Scientist: What is the target?

Colleague: A PadR family transcriptional regulator from Bacillota, possibly just one domain of it.

Scientist: And the site?

Colleague: A largely helical surface that mixes hydrophobic and polar side chains. A 65-residue minibinder meets it with two helices and the loop between them.

Scientist: Here is the target sequence: MTRVLVLGMLDVQPLSGYDIQQVLRLSDAERWGGVLIGSIYHALKKMEKEGLVAVDSIEQTGHRQKAIYKITKKGQAHLQQLVGECLEASSVSYPSTLYSGLSFIEKISNDDALTALYHQRDALAREYAELDNGMRLKNAAMSNHIPPMTNLIFENMFAIVKQQQSFVEKAIQLLESEK

And the starting binder: MMSRIEEILARLSPEEQNAARAAMGPLDFPSPRPGDPDDPELRAAARESLDRQIEAVRQIVEAEQ

Here is the predicted structure of the unmutated complex.
């Protein structure tokens, strides 16, 4: 949710949209937070119109002006509401694209299906490696003192990827046994 | 992508490297809970942490250009 992440960061201190975008990009927030990095500026403009954030100052950086945004009191109240809504929301993200392909898998040859599933397997292995590397680097940088809730989120992210890897491997084995 | 970031990180100071690595993954900033007294020291720690992360990110972006 783009709003909760942007307001959460602005609750720490005033920030430019550029700095918010780059911190979220480095943290890989599209993976763990479901944010579209390209939507940050649009979200800031909408929230400014709604009175949730305001321009705190304008900085001249080289030939550009950049707005430094701050959260308002209304924004802080909205942030608390959004956090509660995020925690209450009952949703599970299904790999619906993959399910759709598997549902009609008999429309293509087993060899073509296996080739596509091998590519999916390779992509999942890369995703696991990136998640593992990010966790190791963060853990080392924080002297093994990652907050418990953050660690729980990482554990769940690992479990999701591992389950998806297991699912794809079983689909591959099923197709290979039918040859 | 990770090899590119690691190359850039190697050129940063150790403190900047730690800040960038600490920024990876879900965000975690210390904050008083609503209803608790405002704690200026906790707020300052959160700001300092975020400032270090922002500076590290800016160095990474400058090195990519």
């Amino acid at each position: 949710m783009t709003r909760v992440l942007v307001l959460g960061m602005l609750d720490v201190q005033p920030l430019s949209g550029y700095d918010i975008q780059q911190v979220l990009r480095l943290s890989d927030a599209e993976r763990w937070g479901g944010v579209l990095i390209g939507s940050i500026y649009h979200a800031l403009k909408k929230m400014e119109k709604e009175g949730l954030v305001a321009v705190d100052s304008i900085e001249q950086t080289g030939h550009r002006q950049k707005a430094i945004y701050k959260i308002t009191k209304k924004g802080q109240a909205h942030l608390q509401q959004l956090v509660g809504e995020c925690l209450e929301a009952s949703s599970v993200s299904y790999p619906s694209t993959l399910y759709s392909g598997l549902s009609f898998i008999e429309k293509i040859s087993n060899d073509d299906a296996l080739t596509a599933l091998y590519h999916q397997r390779d992509a999942l292995a890369r995703e696991y490696a990136e998640l593992d590397n990010g966790m190791r680097l963060k853990n080392a940088a924080m002297s093994n003192h990652i907050p418990p809730m953050t660690n729980l989120i990482f554990e769940n992210m690992f479990a999701i990827v591992k389950q998806q890897q297991s699912f794809v491997e079983k689909a591959i084995q099923l197709l290979e046994s039918e040859k | 992508m990770m090899s590119r970031i690691e190359e850039i990180l190697a050129r940063l100071s150790p403190e900047e490297q730690n800040a960038a690595r600490a920024a990876m993954g879900p965000l975690d900033f210390p904050s008083p809970r609503p209803g608790d007294p405002d704690d200026p020291e906790l707020r300052a720690a959160a700001r300092e942490s975020l400032d270090r992360q922002i500076e590290a990110v800016r160095q990474i972006v400058e090195a990519e250009q």

Colleague: All the structures and outcomes we discuss come from a model, so they are plausible but unmeasured. Each variant is compared with the parent sequence, the best design up to that point.

Scientist: Take binder Ala20 to Pro with Asp51 to Glu. Ala20 grazes target Leu26, and Asp51 hydrogen-bonds to target Gln13.

Colleague: Computed binding goes down sharply, and the model cannot place the binder reliably. Proline may disrupt helix 2, or the longer glutamate may misalign the hydrogen bond.

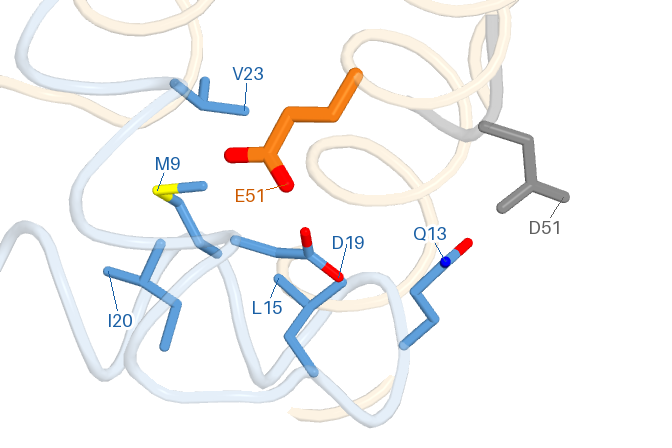
Asp51 to Glu, overlaid on the parent pose near target Gln13 and Leu15, with the old side chain gray, the new one orange and target residues blue. Dashes in these pictures mark polar contacts in a single prediction; only those that persist from model to model count as bonds in the text.

Scientist: What about Arg21 to Val, Pro34 to His, Leu50 to Met and Ile54 to His? On the target, Arg21 touches Leu137; Pro34, Gln80; Leu50, Val12, Gln13 and Leu15; and Ile54, Leu15 and Asp19.

Colleague: Predicted affinity is much lower, with no dependable pose. Polar histidine may suit the spot beside target Leu15 poorly, but the four edits cannot be separated.

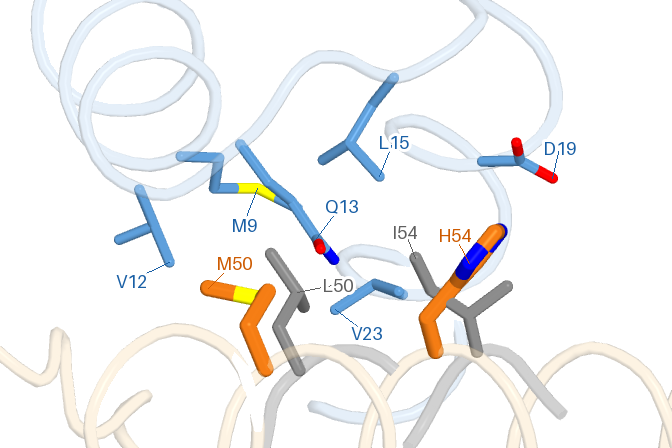
Leu50 to Met and Ile54 to His, near target Val12, Leu15 and Asp19.

Scientist: And Ala23 to Gln with Pro26 to Tyr? Ala23 rests against target Leu26, and Pro26 against target Trp32, Ile153 and Phe154.

Colleague: The modelled interaction gets weaker, and the binder's placement becomes uncertain. Both replacements are larger, so crowding is possible at either position.

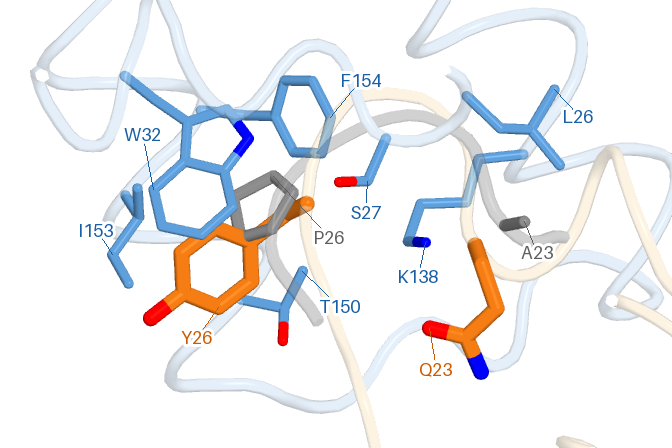
Pro26 to Tyr and Ala23 to Gln, near target Leu26, Trp32 and Phe154.

Scientist: Consider Glu6 to Leu, Ala22 to Tyr, Asp28 to Glu and Arg47 to Glu. Glu6 brushes target Asn133, Ala22's backbone hydrogen-bonds to target Lys138, Asp28 meets target Pro147, and Arg47 meets target Val12.

Colleague: That variant is far inferior by the score, and no reliable complex emerges. Tyrosine's bulk might displace the backbone from target Lys138, though the charge reversal at 47 is also a candidate.

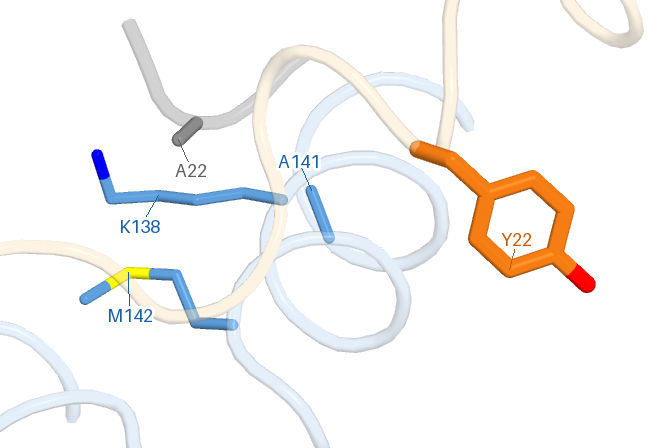
Ala22 to Tyr, overlaid on the parent pose near target Lys138, Ala141 and Met142.

Scientist: How do Glu6 to Asp and Ile54 to Phe fare? Glu6 is marginal to the interface, while Ile54 sits against target Leu15 and Asp19.

Colleague: Computed binding goes down a long way, leaving the pose unresolved. The ring may not fit where isoleucine does, although aspartate, a poor helix former, could also unsettle helix 1.

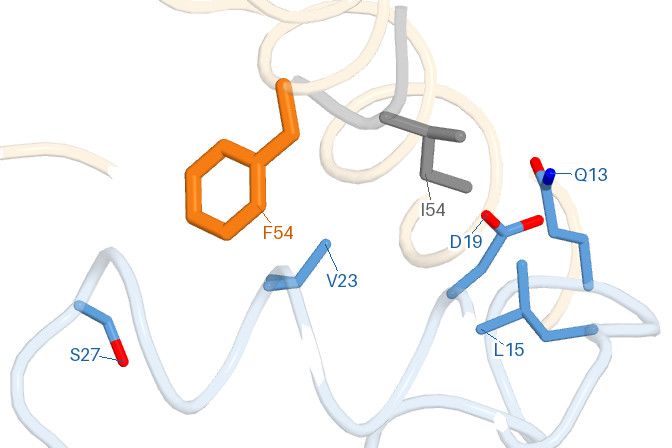
Ile54 to Phe, overlaid on the parent pose near target Leu15, Asp19 and Val23.

Scientist: Then Ser49 to Glu with Val61 to Tyr? Ser49 has no consistent partner, and Val61 touches target Gln22.

Colleague: Predicted affinity is much higher, and this becomes the parent sequence. Tyr61 reaches target Arg25 as well as Gln22. Binder Pro26 also picks up target Thr150, and binder Leu27 target Leu24. Tyrosine's longer reach may help, but so may Glu49, which makes no steady contact yet favors a helix more than serine does.

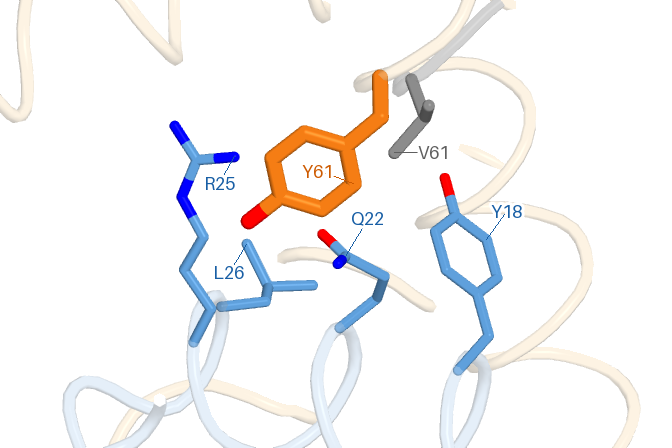
Val61 to Tyr, near target Gln22 and Arg25.

Scientist: What happens with Leu27 to Met and Leu50 to Gly? Leu27 lies against target Met9, Leu24 and Trp32, and Leu50 covers target Val12, Gln13 and Leu15.

Colleague: The modelled interaction gets weaker. Met27 keeps the same partners, whereas Gly50 only skims target Gln13, and several binder contacts elsewhere disappear. Glycine is the likelier cause, since it removes hydrophobic packing and loosens helices, but it is not tested alone.

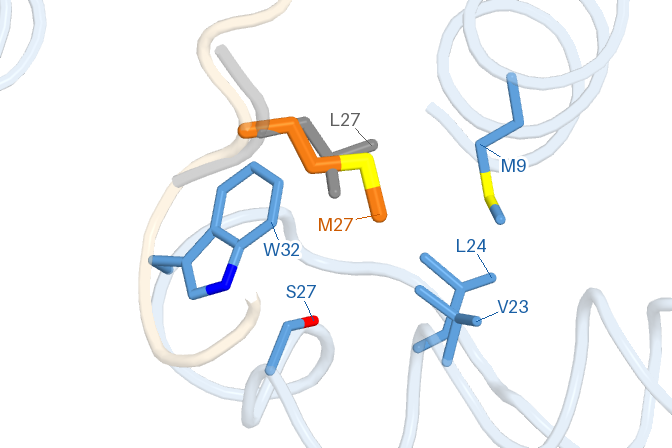
Leu27 to Met, near target Met9, Leu24 and Trp32.

Scientist: And Arg21 to Phe with Pro26 to Leu? Arg21 leans on target Leu137, and Pro26 nestles among target Trp32, Thr150, Ile153 and Phe154.

Colleague: By the score it is far inferior, with no trustworthy pose. Leucine is hydrophobic but lacks the ring that restrains proline's backbone, so the loop may lose its shape. Phe21 could contribute too.

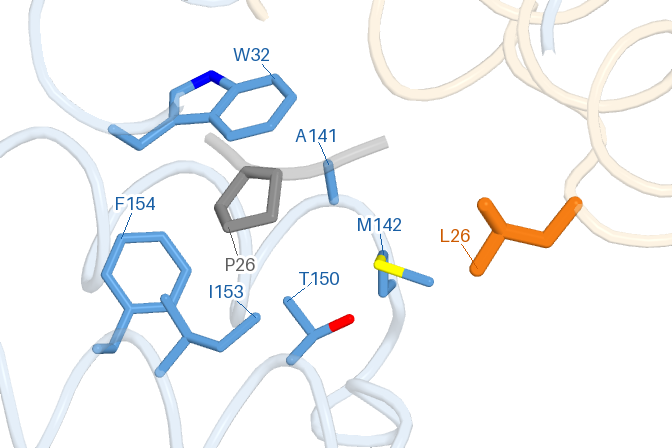
Pro26 to Leu, overlaid on the parent pose near target Trp32, Ile153 and Phe154.

Scientist: Suppose we take Tyr61 to Glu, where the ring contacts target Gln22 and Arg25.

Colleague: Computed binding goes up, and Glu61 is carried forward. It lies against target Tyr18 and hydrogen-bonds to it. Binder Ala22 gains target Met142, while a few other contacts lapse. A well-directed polar bond apparently serves this position better than aromatic bulk.

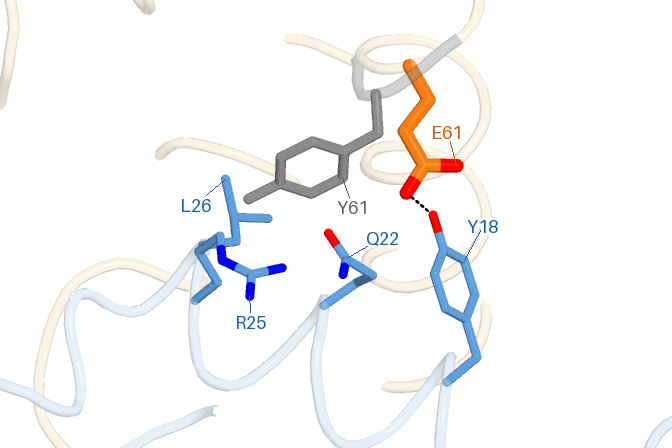
Tyr61 to Glu, near target Tyr18, Gln22 and Arg25.

Scientist: What about Pro26 to Tyr by itself, at the patch formed by target Trp32, Thr150, Ile153 and Phe154?

Colleague: Predicted affinity is far lower, and the model finds no convincing arrangement. Here the edit is isolated. The patch probably needs a compact residue that also holds the loop's shape, which fits the leucine variant too.

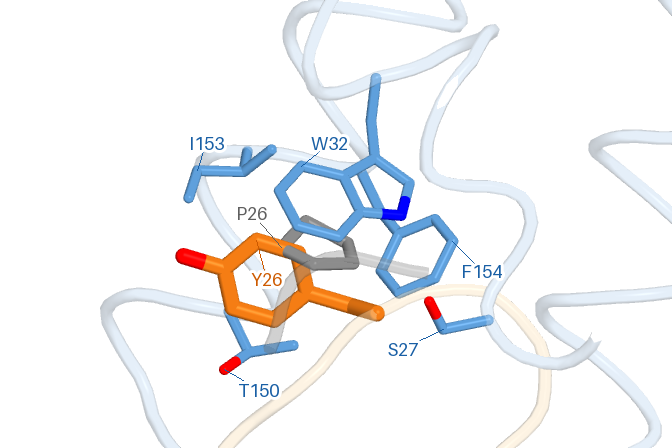
Pro26 to Tyr, near target Trp32, Thr150, Ile153 and Phe154.

Scientist: Take Met24 to Trp, Asp28 to Tyr, Arg47 to Phe and Asp51 to Leu. Met24 touches target Gly134 and bonds through its backbone to target Lys138. Asp28 forms a salt bridge with that lysine and touches target Pro147. Arg47 meets target Val12 and Gln13, and Asp51 hydrogen-bonds to that glutamine.

Colleague: The modelled interaction gets much weaker, without a settled pose. Leucine cannot make Asp51's hydrogen bond, and three new aromatic side chains may crowd the interface. No single edit can be blamed.

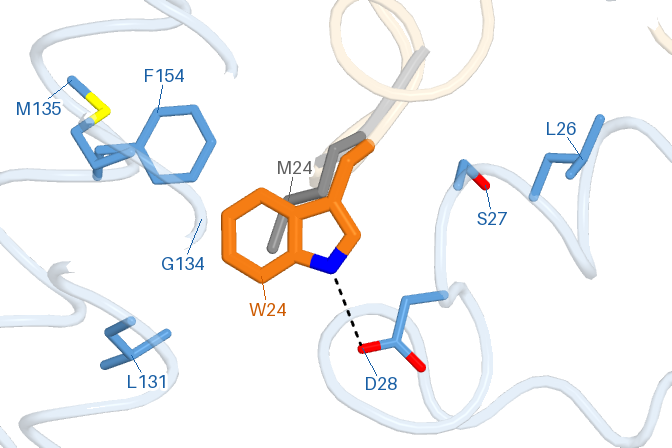
Met24 to Trp, near target Leu131, Gly134 and Phe154.

Scientist: And Arg58 to His? The arginine forms a salt bridge with target Asp19 but sits near the like charge of target Lys66.

Colleague: Computed binding is about the same, so the parent sequence stays. His58 hydrogen-bonds to target Asp19. Giving up the salt bridge may be offset by relief from the repulsion.

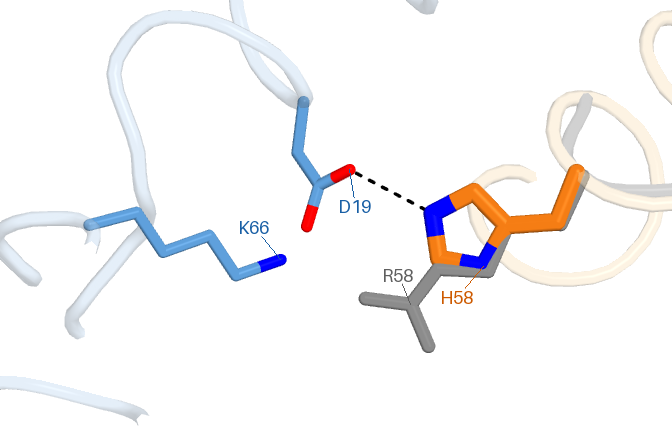
Arg58 to His, near target Asp19 and Lys66.

Scientist: Does Ala46 to Ser matter? Ala46 only brushes target Val12.

Colleague: The score is essentially unchanged, and the edit is not kept. Serine brushes the same valine, so the position probably lies too far out for a hydroxyl to count.

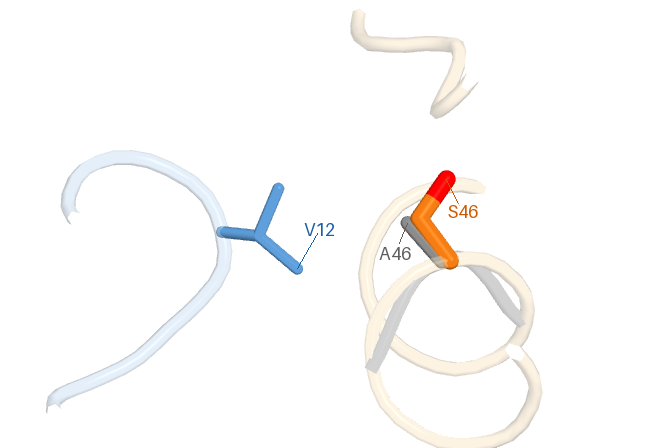
Ala46 to Ser, near target Val12.

Scientist: How about Val57 to Gln? The valine fits against target Gln22, Val23 and Leu26.

Colleague: Predicted affinity is lower. Gln57 retains only target Gln22, and binder Leu27 loses target Leu24. Binder Glu61 gains a hydrogen bond to target Gln22, but that apparently cannot make up for the lost hydrophobic packing.

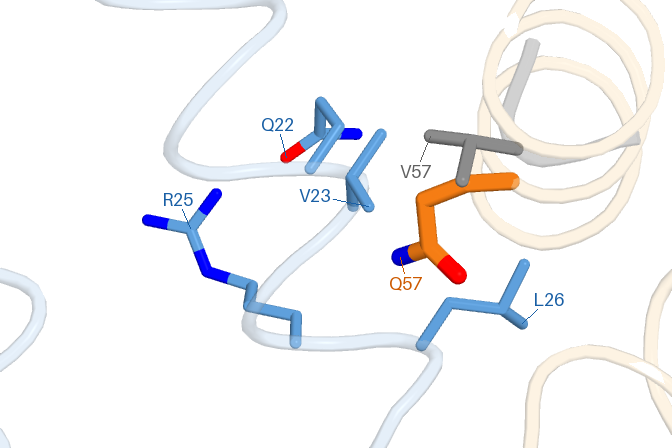
Val57 to Gln, near target Gln22, Val23 and Leu26.

Scientist: Consider Met24 to Phe, Asp28 to Asn, Ala46 to Ser and Arg58 to His. As before, Met24 contacts target Gly134 and Lys138; Asp28, target Lys138 and Pro147; Ala46, faintly, target Val12; and Arg58, target Asp19.

Colleague: This variant is superior by the score, and all four edits enter the parent sequence. Phe24 keeps the backbone bond and spreads across target Asp28, Leu131, Gly134 and Phe154. Binder Asn28 keeps target Pro147 but loses the salt bridge. Ser46 and His58 behave as they do alone, where they make little difference, which points to the loop edits. The ring's broader packing is a plausible reason, though it is not separated from Asn28.

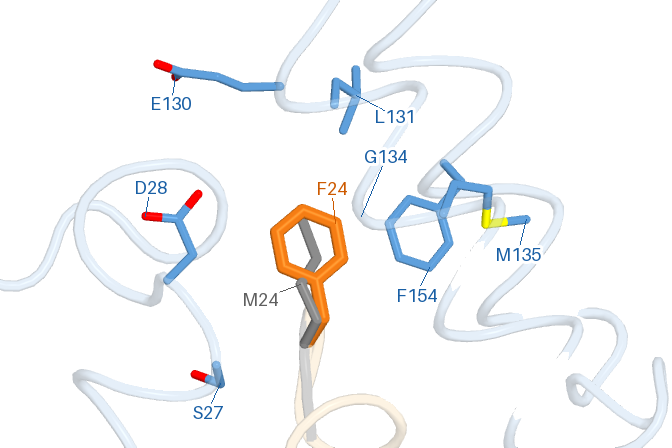
Met24 to Phe, near target Asp28, Leu131, Gly134 and Phe154.

Scientist: And Arg21 to Met, Ala23 to Ser, Gly25 to Ser and Pro26 to Ala? Arg21 meets target Leu137, and Ala23 target Leu26. Gly25's backbone hydrogen-bonds to target Ser27 and Trp32, while Pro26 touches target Trp32, Ile153 and Phe154.

Colleague: Down goes computed binding, steeply, and the pose is in doubt. Glycine allows unusual backbone angles and proline restricts them, so replacing both may undo the turn that presents those hydrogen bonds. The other two edits may share responsibility.

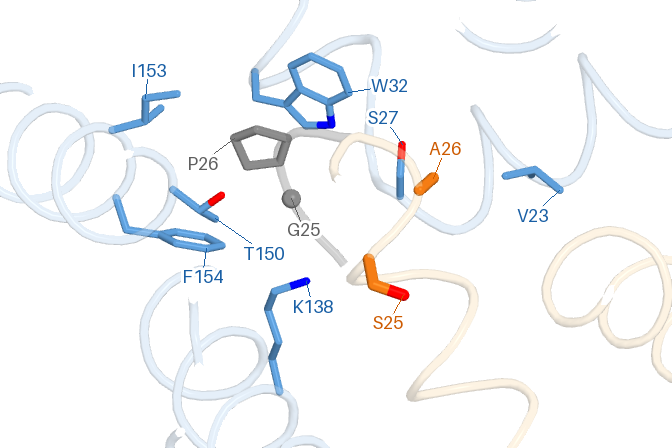
Gly25 to Ser and Pro26 to Ala, overlaid on the parent pose near target Ser27, Trp32 and Phe154.

Scientist: What of Leu27 to Glu, where the leucine is tucked against target Met9, Leu24 and Trp32?

Colleague: The modelled interaction gets far weaker, with no credible placement. Burying a charge among hydrophobic side chains is probably too costly, whereas uncharged methionine preserves those contacts.

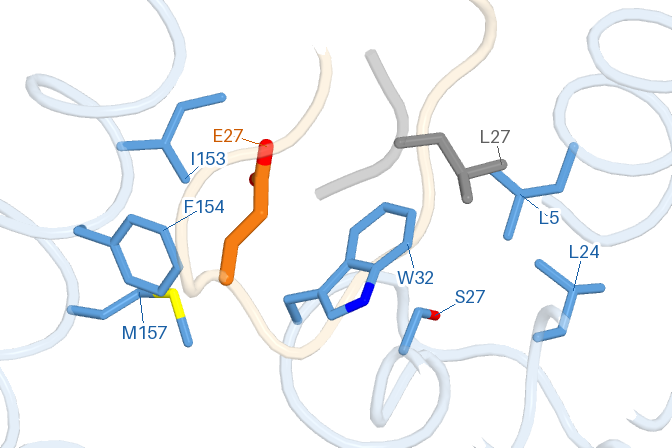
Leu27 to Glu, overlaid on the parent pose near target Leu24, Trp32 and Phe154.

Scientist: Which design is best overall?

Colleague: The one carrying Met24 to Phe, Asp28 to Asn, Ala46 to Ser, Ser49 to Glu, Arg58 to His and Val61 to Glu. Its predicted affinity is much higher than the starting binder's, and its interface is modelled with confidence.

Its sequence is: MMSRIEEILARLSPEEQNAARAAFGPLNFPSPRPGDPDDPELRAASREELDRQIEAVHQIEEAEQ

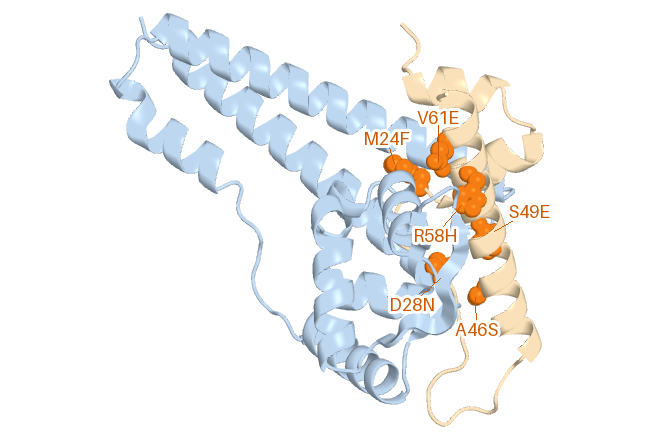
The final complex, with the target pale blue, the binder pale orange and side chains that differ from the start as orange spheres.

Scientist: So what does this target want from a binder?

Colleague: The predictions favor a well-shaped hydrophobic loop. That means Phe24 against target Leu131 and Phe154, Gly25 bonding to target Ser27 and Trp32, Pro26 against target Trp32, Ile153 and Phe154, and a nonpolar residue at 27. The backbone at binder positions 22 and 24 should reach target Lys138.

Along helix 3, they favor aliphatic Leu50, Ile54 and Val57, with polar partners nearby: Asp51 for target Gln13, histidine or arginine at 58 for target Asp19, and Glu61 for target Tyr18. Position 46 accepts alanine or serine.

The clearest things to avoid are tyrosine at 26, glutamate at 27 and glutamine at 57. Glycine at 50, rings at 54 and proline in helix 2 also look unfavorable, but that evidence comes only from combined edits.